Side-chain chemistry at an antibody interface with a zinc ribbon protein

This site on the C4-type zinc ribbon domain-containing protein of a Verrucomicrobiota bacterium posed a mixed chemical problem. Nonpolar side chains lay close to positive charges and exposed backbone, so an antibody Fv had to cover the former while replacing the water around the latter with suitable partners. All structures and binding effects described here were predicted by computation rather than measured.

Target sequence: MRQIMEKLLALQQLQLRSKALSPADEREVSKLREGVPAPVLGHFDRLIARGKKGVAHVRHGVCAECHIRASTGTLGTLAAGTDIQLCGNCGRYLYLPEDEAPFAKKPQEVPVPAPASKPGRRKKEKTVHAG

Starting Fv: VH: QVQLVQSGAEVKKPGASVKVSCKASGYTFAEYLMSWVRQAPGQGLEWMGVINLFVATQYAQKLQGRVTMTTDTSTSTAYMELRSLRSDDTAVYYCARKSDLILDVWGQGTTVTVSS VL: DIQMTQSPSSLSASVGDRVTITCRASEDIGKDVSWYQQKPGKAPKLLIYAADKLQTGVPSRFSGSGSGTDFTLTISSLQPEDFATYYCQQEGARGTFGQGTKLEIK

Computed backbone of the complex, before any changes:
């Protein structure tokens, strides 16, 4: 599922260019399309033809295109990679970047007191924005 | 030409289940989403859910747990099953093809009556 | 879910009248609104999509406008066949409908 969404993202990036595609870009488009099931492409192509992005990133649990929060169930499915998901609001395909994957995977085996060094990060800690 | 033809009217008792079919023709069935919409007597349209072969099904929150939507690509047919029927489930049930996130082709409707 | 609120809930008008029906979304939805016509005993029929685009085969007396949260369906000169119920819908995967506006002959 993740690989299919990554191909759609690459297709979208090529199709968002304002310039005509080069012959090399056209070959890449054809190659990417061969790697996506035709039913998945059908909805994607109709979104693109309407002038919309076909795929949206999920960032901090939110669809980055329409800015509506995805449900916990949707986020879990995306992180597990079990199904293709649409945003419930805007209908774009959802892509969950690997660095957002912690929503679906809870480490059950916490390494108990790793001797992780905590060098004086007192004031330079990125305030992990409480939130 | 694009058509959606639904199964016939049903009369059910409270607590029973109903399964409505929607047979598509005139287009490549698997390339479009399908929505189900219902309409109680004298009331407005109520979205019930959306399904496609490769997309996780989404249901209206108030129906979650009672509704199942499926498809059979070999027969180009969508199904909607509603369980634990109540009298307020009496409605006309429509299937509609979702294209560009709009409902461009509708089935003729299936009347489901739930009465004791 | 996005809430769609139509007004008025019903309207009486005469053939030849200009009619305006409004729809308000609970959040900014850009131009992602469609309008449907439904006659008694019939399935809804798509009239307008993307707020202002006329569906193929729909007469030009129908028009749509708006963006953001406020949207309008206009019938410039009512014909006898236009007496029906009209619905707006948010264009999305979970597209919610307005409650409908019944247009009756005066």
């Amino acid at each position: 599922m993740r690989q299919i969404m990554e191909k759609l993202l690459a297709l979208q990036q090529l199709q968002l260019r304002s310039k005509a595609l080069s012959p090399a870009d056209e070959r890449e488009v054809s190659k990417l399309r061969e790697g996506v099931p035709a039913p998945v492409l059908g909805h994607f192509d109709r979104l693109i033809a309407r002038g919309k992005k076909g795929v949206a990133h999920v960032r901090h649990g939110v669809c980055a295109e329409c800015h509506i929060r995805a449900s916990t169930g949707t986020l879990g499915t995306l992180a597990a990679g079990t199904d293709i998901q649409l945003c419930g609001n805007c209908g774009r395909y959802l892509y969950l970047p690997e660095d957002e994957a912690p929503f679906a995977k809870k480490p059950q085996e916490v390494p108990v007191p790793a001797p992780a060094s905590k060098p004086g990060r007192r004031k330079k800690e990125k305030t992990v924005h409480a939130g | 030409q694009v058509q959606l033809v639904q199964s016939g009217a049903e009369v059910k008792k409270p607590g029973a289940s109903v399964k409505v079919s929607c047979k598509a023709s005139g287009y490549t069935f698997a390339e479009y989403l399908m929505s189900w919409v219902r309409q109680a007597p004298g009331q407005g349209l109520e979205w019930m859910g959306v399904i496609n072969l490769f997309v996780a099904t989404q249901y209206a929150q108030k129906l979650q747990g009672r509704v199942t939507m499926t498809t059979d690509t070999s027969t180009s047919t969508a199904y909607m099953e509603l369980r634990s029927l109540r009298s307020d489930d009496t409605a006309v049930y429509y299937c509609a093809r979702k294209s560009d996130l709009i409902l461009d082709v509708w089935g003729q409707g299936t009347t489901v009556t739930v009465s004791s | 879910d996005i809430q769609m609120t139509q007004s008025p809930s019903s309207l009486s008008a005469s053939v030849g009248d200009r009619v305006t029906i409004t729809c308000r979304a609970s959040e900014d939805i850009g131009k992602d609104v469609s309008w449907y016509q439904q006659k008694p005993g019939k399935a809804p029929k798509l009239l307008i999509y993307a707020a202002d685009k006329l569906q193929t085969g729909v007469p030009s007396r129908f028009s749509g406008s708006g963006s953001g949260t406020d949207f309008t369906l206009t019938i410039s000169s009512l014909q006898p066949e236009d007496f029906a119920t009209y619905y707006c819908q948010q264009e999305g995967a979970r597209g919610t409908f307005g409650q409908g506006t019944k247009l009756e002959i005066k």

Residues were numbered sequentially along each chain, without an antibody numbering scheme. Each mutant was made from and compared with the parent sequence, meaning the best design at that point.

1. The heavy-chain mutations p.Asp100Tyr and p.Leu101Lys altered CDR-H3, where Asp100 had rested against target Arg46 and Arg50, and Leu101 against target His43, Leu47 and Gly91. The mutant's predicted grip was far looser than before, and it was discarded. No reliable pose emerged. Placing a charge in a partly nonpolar site was a plausible cost, although the two mutations could not be separated.

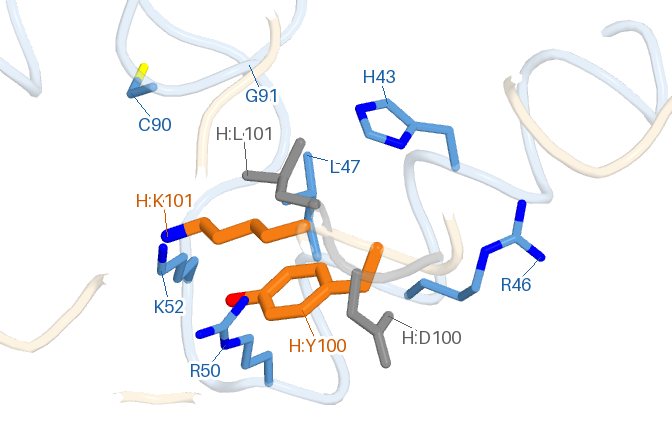
Heavy-chain p.Asp100Tyr and p.Leu101Lys are overlaid on the parent pose near target His43, Arg46, Leu47 and Arg50, with old side chains gray, new ones orange and target residues blue. The close-ups each come from a single predicted structure, whose polar contacts are dashed; the text goes by what most predictions agree on, which may be fewer bonds.

2. Heavy-chain p.Leu33Ile changed a CDR-H1 residue that touched target Leu86, while light-chain p.Asp32Ser removed a CDR-L1 carboxylate paired with target Lys52. Together they produced much looser computed binding than the parent sequence, which was retained. The complex could not be modelled with confidence, and either the altered branching or the missing charge might have been responsible.

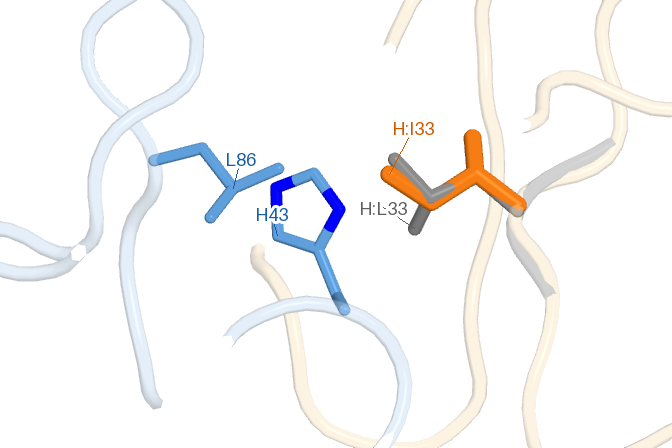
Heavy-chain p.Leu33Ile is overlaid on the parent pose beside target His43 and Leu86.

3. Heavy-chain p.Leu33Trp, made alone, put an indole in place of the leucine lying against target Leu86. This mutant was predicted to bind far worse and was set aside. Its placement on the target was uncertain, but the result suggested that the position had too little room for so large a ring.

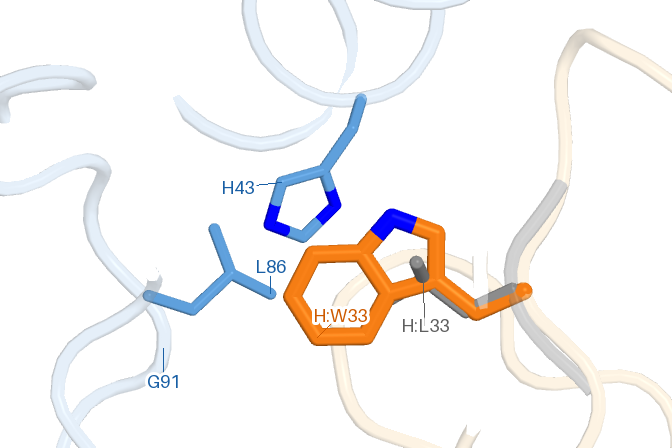
Heavy-chain p.Leu33Trp is overlaid on the parent pose beside target His43, Leu86 and Gly91.

4. Heavy-chain p.Ser99Arg replaced a serine that grazed target Arg46, and light-chain p.Asp32Gln replaced the salt-bridge partner of target Lys52. Predicted affinity was essentially unchanged, and the parent sequence stood. The arginine still only grazed Arg46, while the glutamine gave up the bridge and brushed target Asn89 and Cys90. Heavy-chain Leu53, Val55 and Gln58 gained contacts with target Pro39, Ile84 and Gln85, respectively, as heavy-chain Asp100 and Leu101 lost some of theirs. These gains and losses may have cancelled.

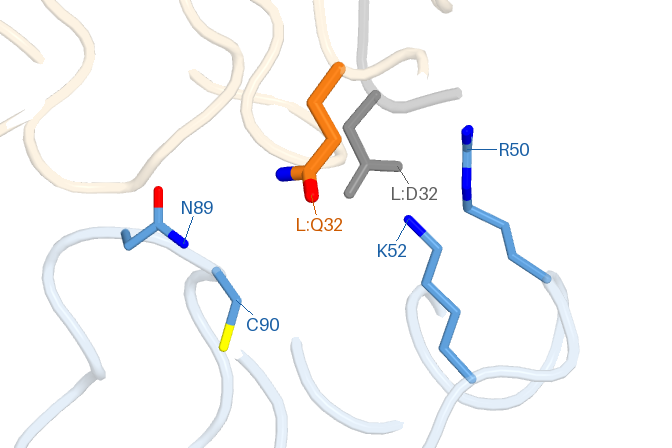
Light-chain p.Asp32Gln is shown with target Arg50, Lys52, Asn89 and Cys90.

5. Heavy-chain p.Asp100Ser was combined with light-chain p.Lys31Asn. The aspartate had touched target Arg46 and Arg50, hydrogen bonding to the latter through its backbone, whereas the lysine had no consistent contact. The modelled complex suggested that the pair tightened binding, and this mutant became the parent sequence. Heavy-chain Ser100 kept both the bond and the packing with Arg50, so neither required a carboxylate. Light-chain Asn31 found no steady partner. A compact serine may have fitted more easily, or losing the lysine may have eased repulsion from this basic surface.

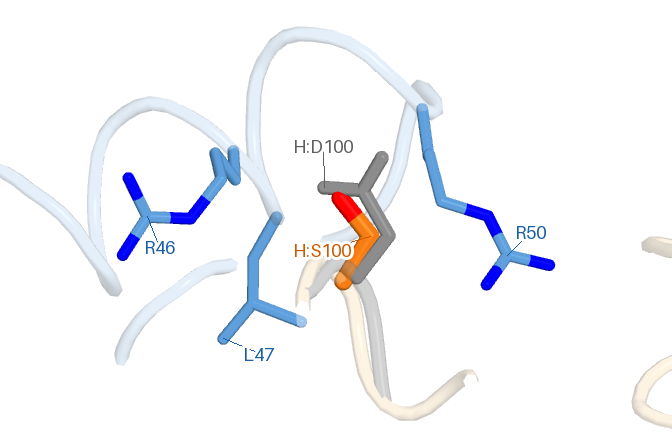
Heavy-chain p.Asp100Ser is shown with target Arg46, Leu47 and Arg50.

6. Heavy-chain p.Phe54Trp enlarged a CDR-H2 ring that lay on target Pro39 and Val40. With this mutation, the modelled association seemed to deteriorate sharply, and it was not kept. Tryptophan preserved both contacts and also reached target His43 and Tyr93, but the Fv shifted. The extra bulk probably displaced the antibody from a more favorable fit, despite touching more of the target locally.

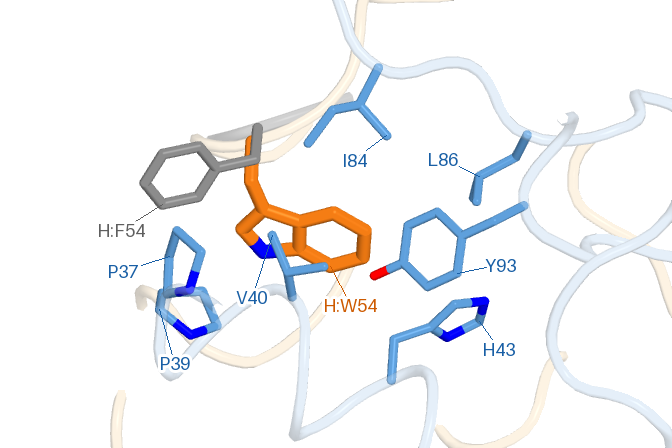
Heavy-chain p.Phe54Trp is shown with target Pro39, Val40, His43 and Tyr93.

7. Heavy-chain p.Leu101Lys was next made alone, at the leucine seated against target His43, Leu47 and Gly91. The computed grip was far looser, so the leucine stayed. Although no dependable pose was obtained, lysine was now shown to be sufficient for a large predicted loss. Its charge would presumably have been costly to bury, particularly near target Arg50 and Lys52.

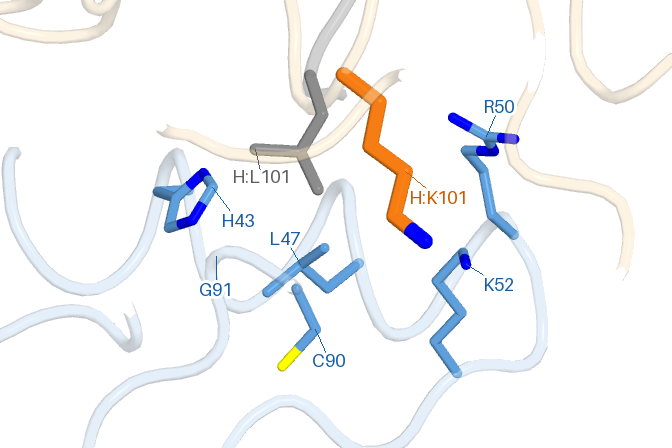
Heavy-chain p.Leu101Lys is overlaid on the parent pose among target His43, Leu47, Arg50, Lys52 and Gly91.

8. The light-chain mutations p.Ala50Met and p.Arg94Ala changed an alanine that scarcely reached target Arg50 and an arginine that lay against target Gly88, bonded backbone to backbone. They produced predicted binding roughly equivalent to that of the parent sequence and were not adopted. In a shifted pose, methionine leaned on target Arg50, which also gained a salt bridge from light-chain Asp32. Light-chain Ala94 lost the packing but kept the hydrogen bond, consistent with a role played mainly by the backbone.

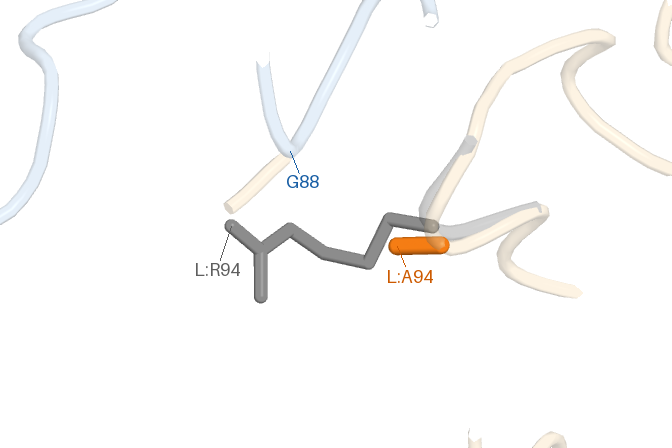
Light-chain p.Arg94Ala is shown beside target Gly88, with the parent overlaid on the mutant pose.

9. Heavy-chain p.Leu101Phe altered the contact with target His43, Leu47 and Gly91, and light-chain p.Glu91Asp shortened an acid that formed a salt bridge with target Arg50. The mutant was predicted to bind much worse and was dropped. Without a trustworthy pose the cause remained open: the ring may have crowded the site, or the shorter acid may have fallen short of the arginine.

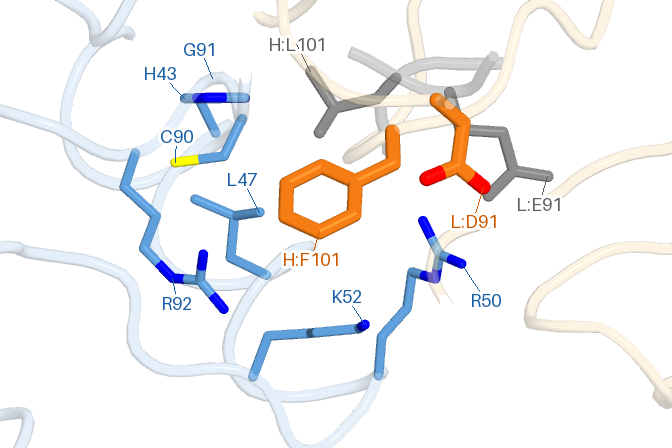
Heavy-chain p.Leu101Phe and light-chain p.Glu91Asp are shown with target His43, Leu47, Arg50 and Gly91.

10. The heavy-chain mutations p.Ala30Val and p.Phe54Leu changed two residues touching target Pro39, the phenylalanine also meeting target Val40. Predicted affinity improved, and both entered the parent sequence. Valine remained on Pro39, leucine covered target Pro37, Pro39 and Val40, and heavy-chain Glu31 gained contact with target Ala38. Branched aliphatic groups may have matched this nonpolar helix end more closely, though neither mutation could be credited alone.

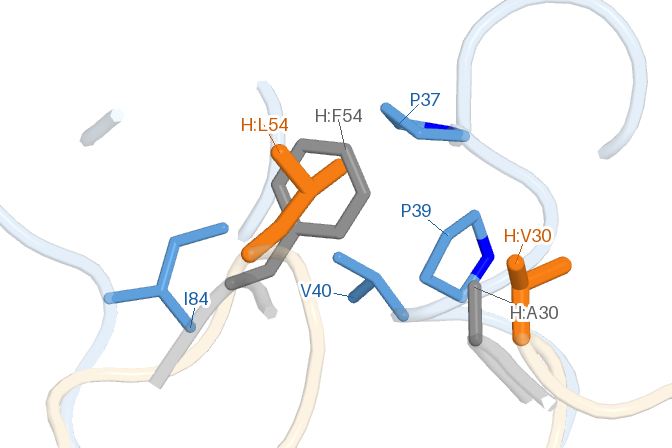
Heavy-chain p.Ala30Val and p.Phe54Leu are shown with target Pro37, Pro39, Val40 and Ile84.

11. Heavy-chain p.Ala56Asn was paired with heavy-chain p.Ser100Asn. The alanine had touched target Asp83 and shared a backbone hydrogen bond with target Ile84, while the serine had bonded to target Arg50 and the backbone of target Arg46. The computed association appeared to deteriorate severely, and neither mutation was retained. No pose could be assigned reliably. Both positions approached the target backbone closely, so either might have lacked space for an amide.

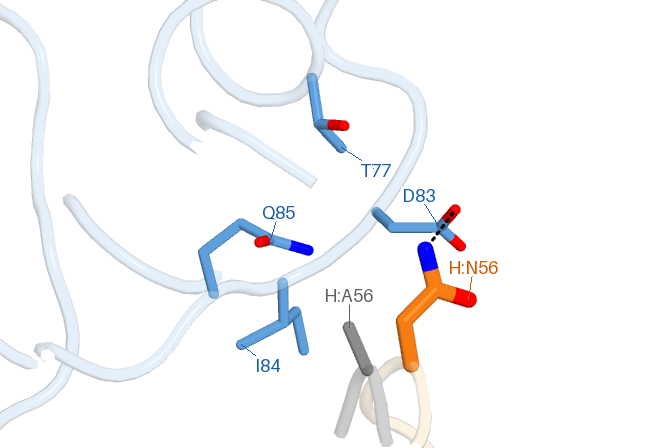
Heavy-chain p.Ala56Asn is shown with target Thr77, Asp83, Ile84 and Gln85.

12. Light-chain p.Arg94Ile replaced the CDR-L3 arginine that adjoined target Gly88. The modelled complex suggested no appreciable change in binding, and the parent sequence was kept. Isoleucine preserved the packing and the backbone bond. As the pose moved, light-chain Glu27 reached target Ile68, light-chain Gln90 bonded to the backbone of target Asn89, and light-chain Ala93 traded its bond to Asn89 for contact with target Leu86. As with alanine, side-chain identity seemed to matter little here.

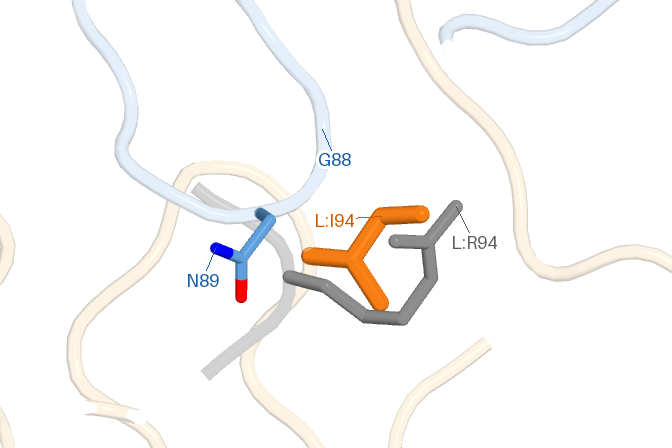
Light-chain p.Arg94Ile is shown with target Gly88 and Asn89.

13. Heavy-chain p.Gln58Leu removed an amide that hydrogen bonded to the backbone of target Leu86. The predicted grip was about as tight as before, and glutamine was retained. Leucine made only glancing contact with target Leu86 and Gly88. The lost bond had perhaps contributed little net energy, as is common where water competes for the same groups.

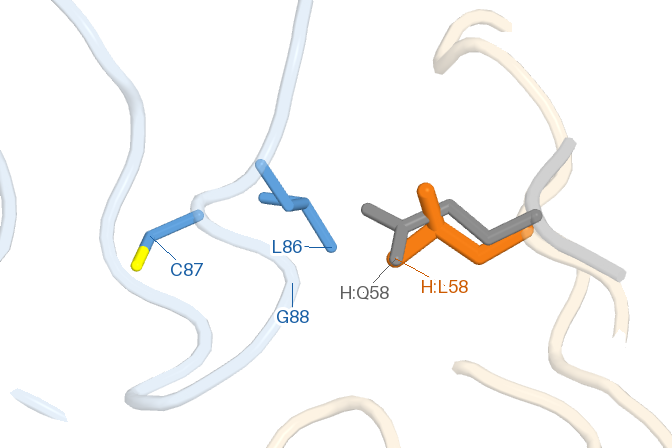
Heavy-chain p.Gln58Leu is shown with target Leu86, Cys87 and Gly88.

14. Heavy-chain p.Glu31Tyr replaced a glutamate that touched target Ala38 and bonded through its backbone to target Arg46. It produced looser computed binding than the parent sequence and was rejected. Tyrosine kept both interactions, while the pose shifted and light-chain contacts rearranged around target Leu86, Gly88 and Asn89. The contacts did not clearly explain the loss, although weaker long-range attraction to the basic helix was a possibility.

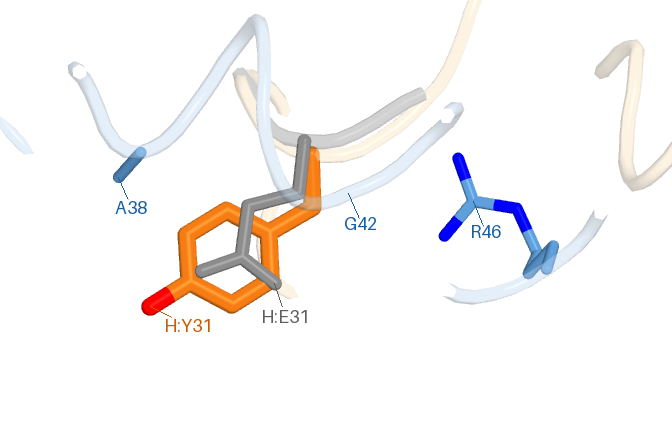
Heavy-chain p.Glu31Tyr is shown with target Ala38, Gly42 and Arg46, with the parent overlaid on the mutant pose.

15. Heavy-chain p.Asn52Gln lengthened a CDR-H2 amide that had only skimmed target Pro39. The mutant was predicted to bind better and became the parent sequence. Glutamine hydrogen bonded to the backbone of Pro39 and to target Tyr93. The pose also shifted, with light-chain Ala93 gaining a backbone bond to target Gly88 and heavy-chain Leu54 leaving target Val40. The additional methylene probably brought the amide within reach of both partners.

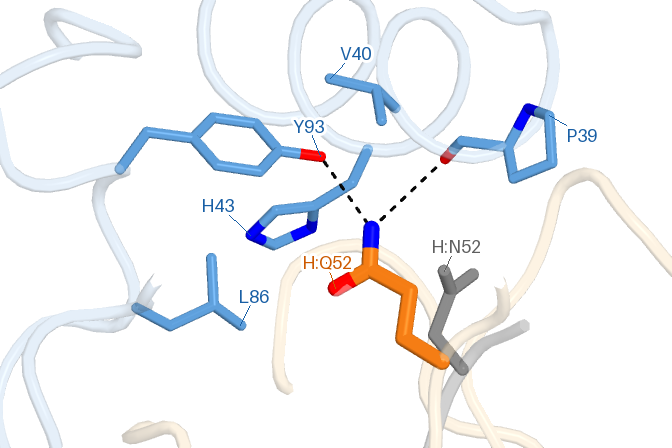
Heavy-chain p.Asn52Gln is shown with target Pro39, Val40, His43 and Tyr93.

Mutant 15 was the best design overall, with a confidently modelled interface and far better predicted binding than the starting Fv. It carried heavy-chain p.Ala30Val, p.Asn52Gln, p.Phe54Leu and p.Asp100Ser, together with light-chain p.Lys31Asn.

Final Fv: VH: QVQLVQSGAEVKKPGASVKVSCKASGYTFVEYLMSWVRQAPGQGLEWMGVIQLLVATQYAQKLQGRVTMTTDTSTSTAYMELRSLRSDDTAVYYCARKSSLILDVWGQGTTVTVSS VL: DIQMTQSPSSLSASVGDRVTITCRASEDIGNDVSWYQQKPGKAPKLLIYAADKLQTGVPSRFSGSGSGTDFTLTISSLQPEDFATYYCQQEGARGTFGQGTKLEIK

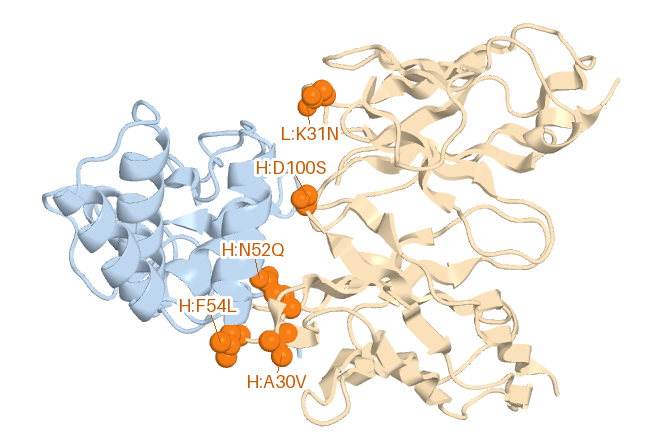
The final complex is shown with the target pale blue, the Fv pale orange and side chains that differ from the start as orange spheres.

Taken together, the predictions favored moderately sized aliphatic side chains on the nonpolar surfaces. Heavy-chain Val30, Leu53 and Leu54 gathered around target Pro39, heavy-chain Leu33 and Leu101 met target His43, and heavy-chain Val55 covered target Ile84 and Leu86. They also favored an amide at heavy-chain position 52 long enough to reach target Tyr93 and the Pro39 backbone. Small residues appeared to suit heavy-chain positions 56 and 100, whose backbones bonded to the target. The preferred design kept acids at light-chain positions 32 and 91, facing target Arg50 and Lys52, and at heavy-chain position 31, the only one of these tested alone. Light-chain Gln90, Ala93 and Arg94 held the target loop at Gly88 and Asn89, largely through backbone bonds, and the substitutions tried at light-chain 94 and heavy-chain 58 made little difference.

In the heavy chain, the predictions argued most clearly against tryptophan at positions 33 and 54 and lysine at 101, and less strongly against tyrosine at 31. The other large predicted losses came from paired mutations and counted only against those combinations.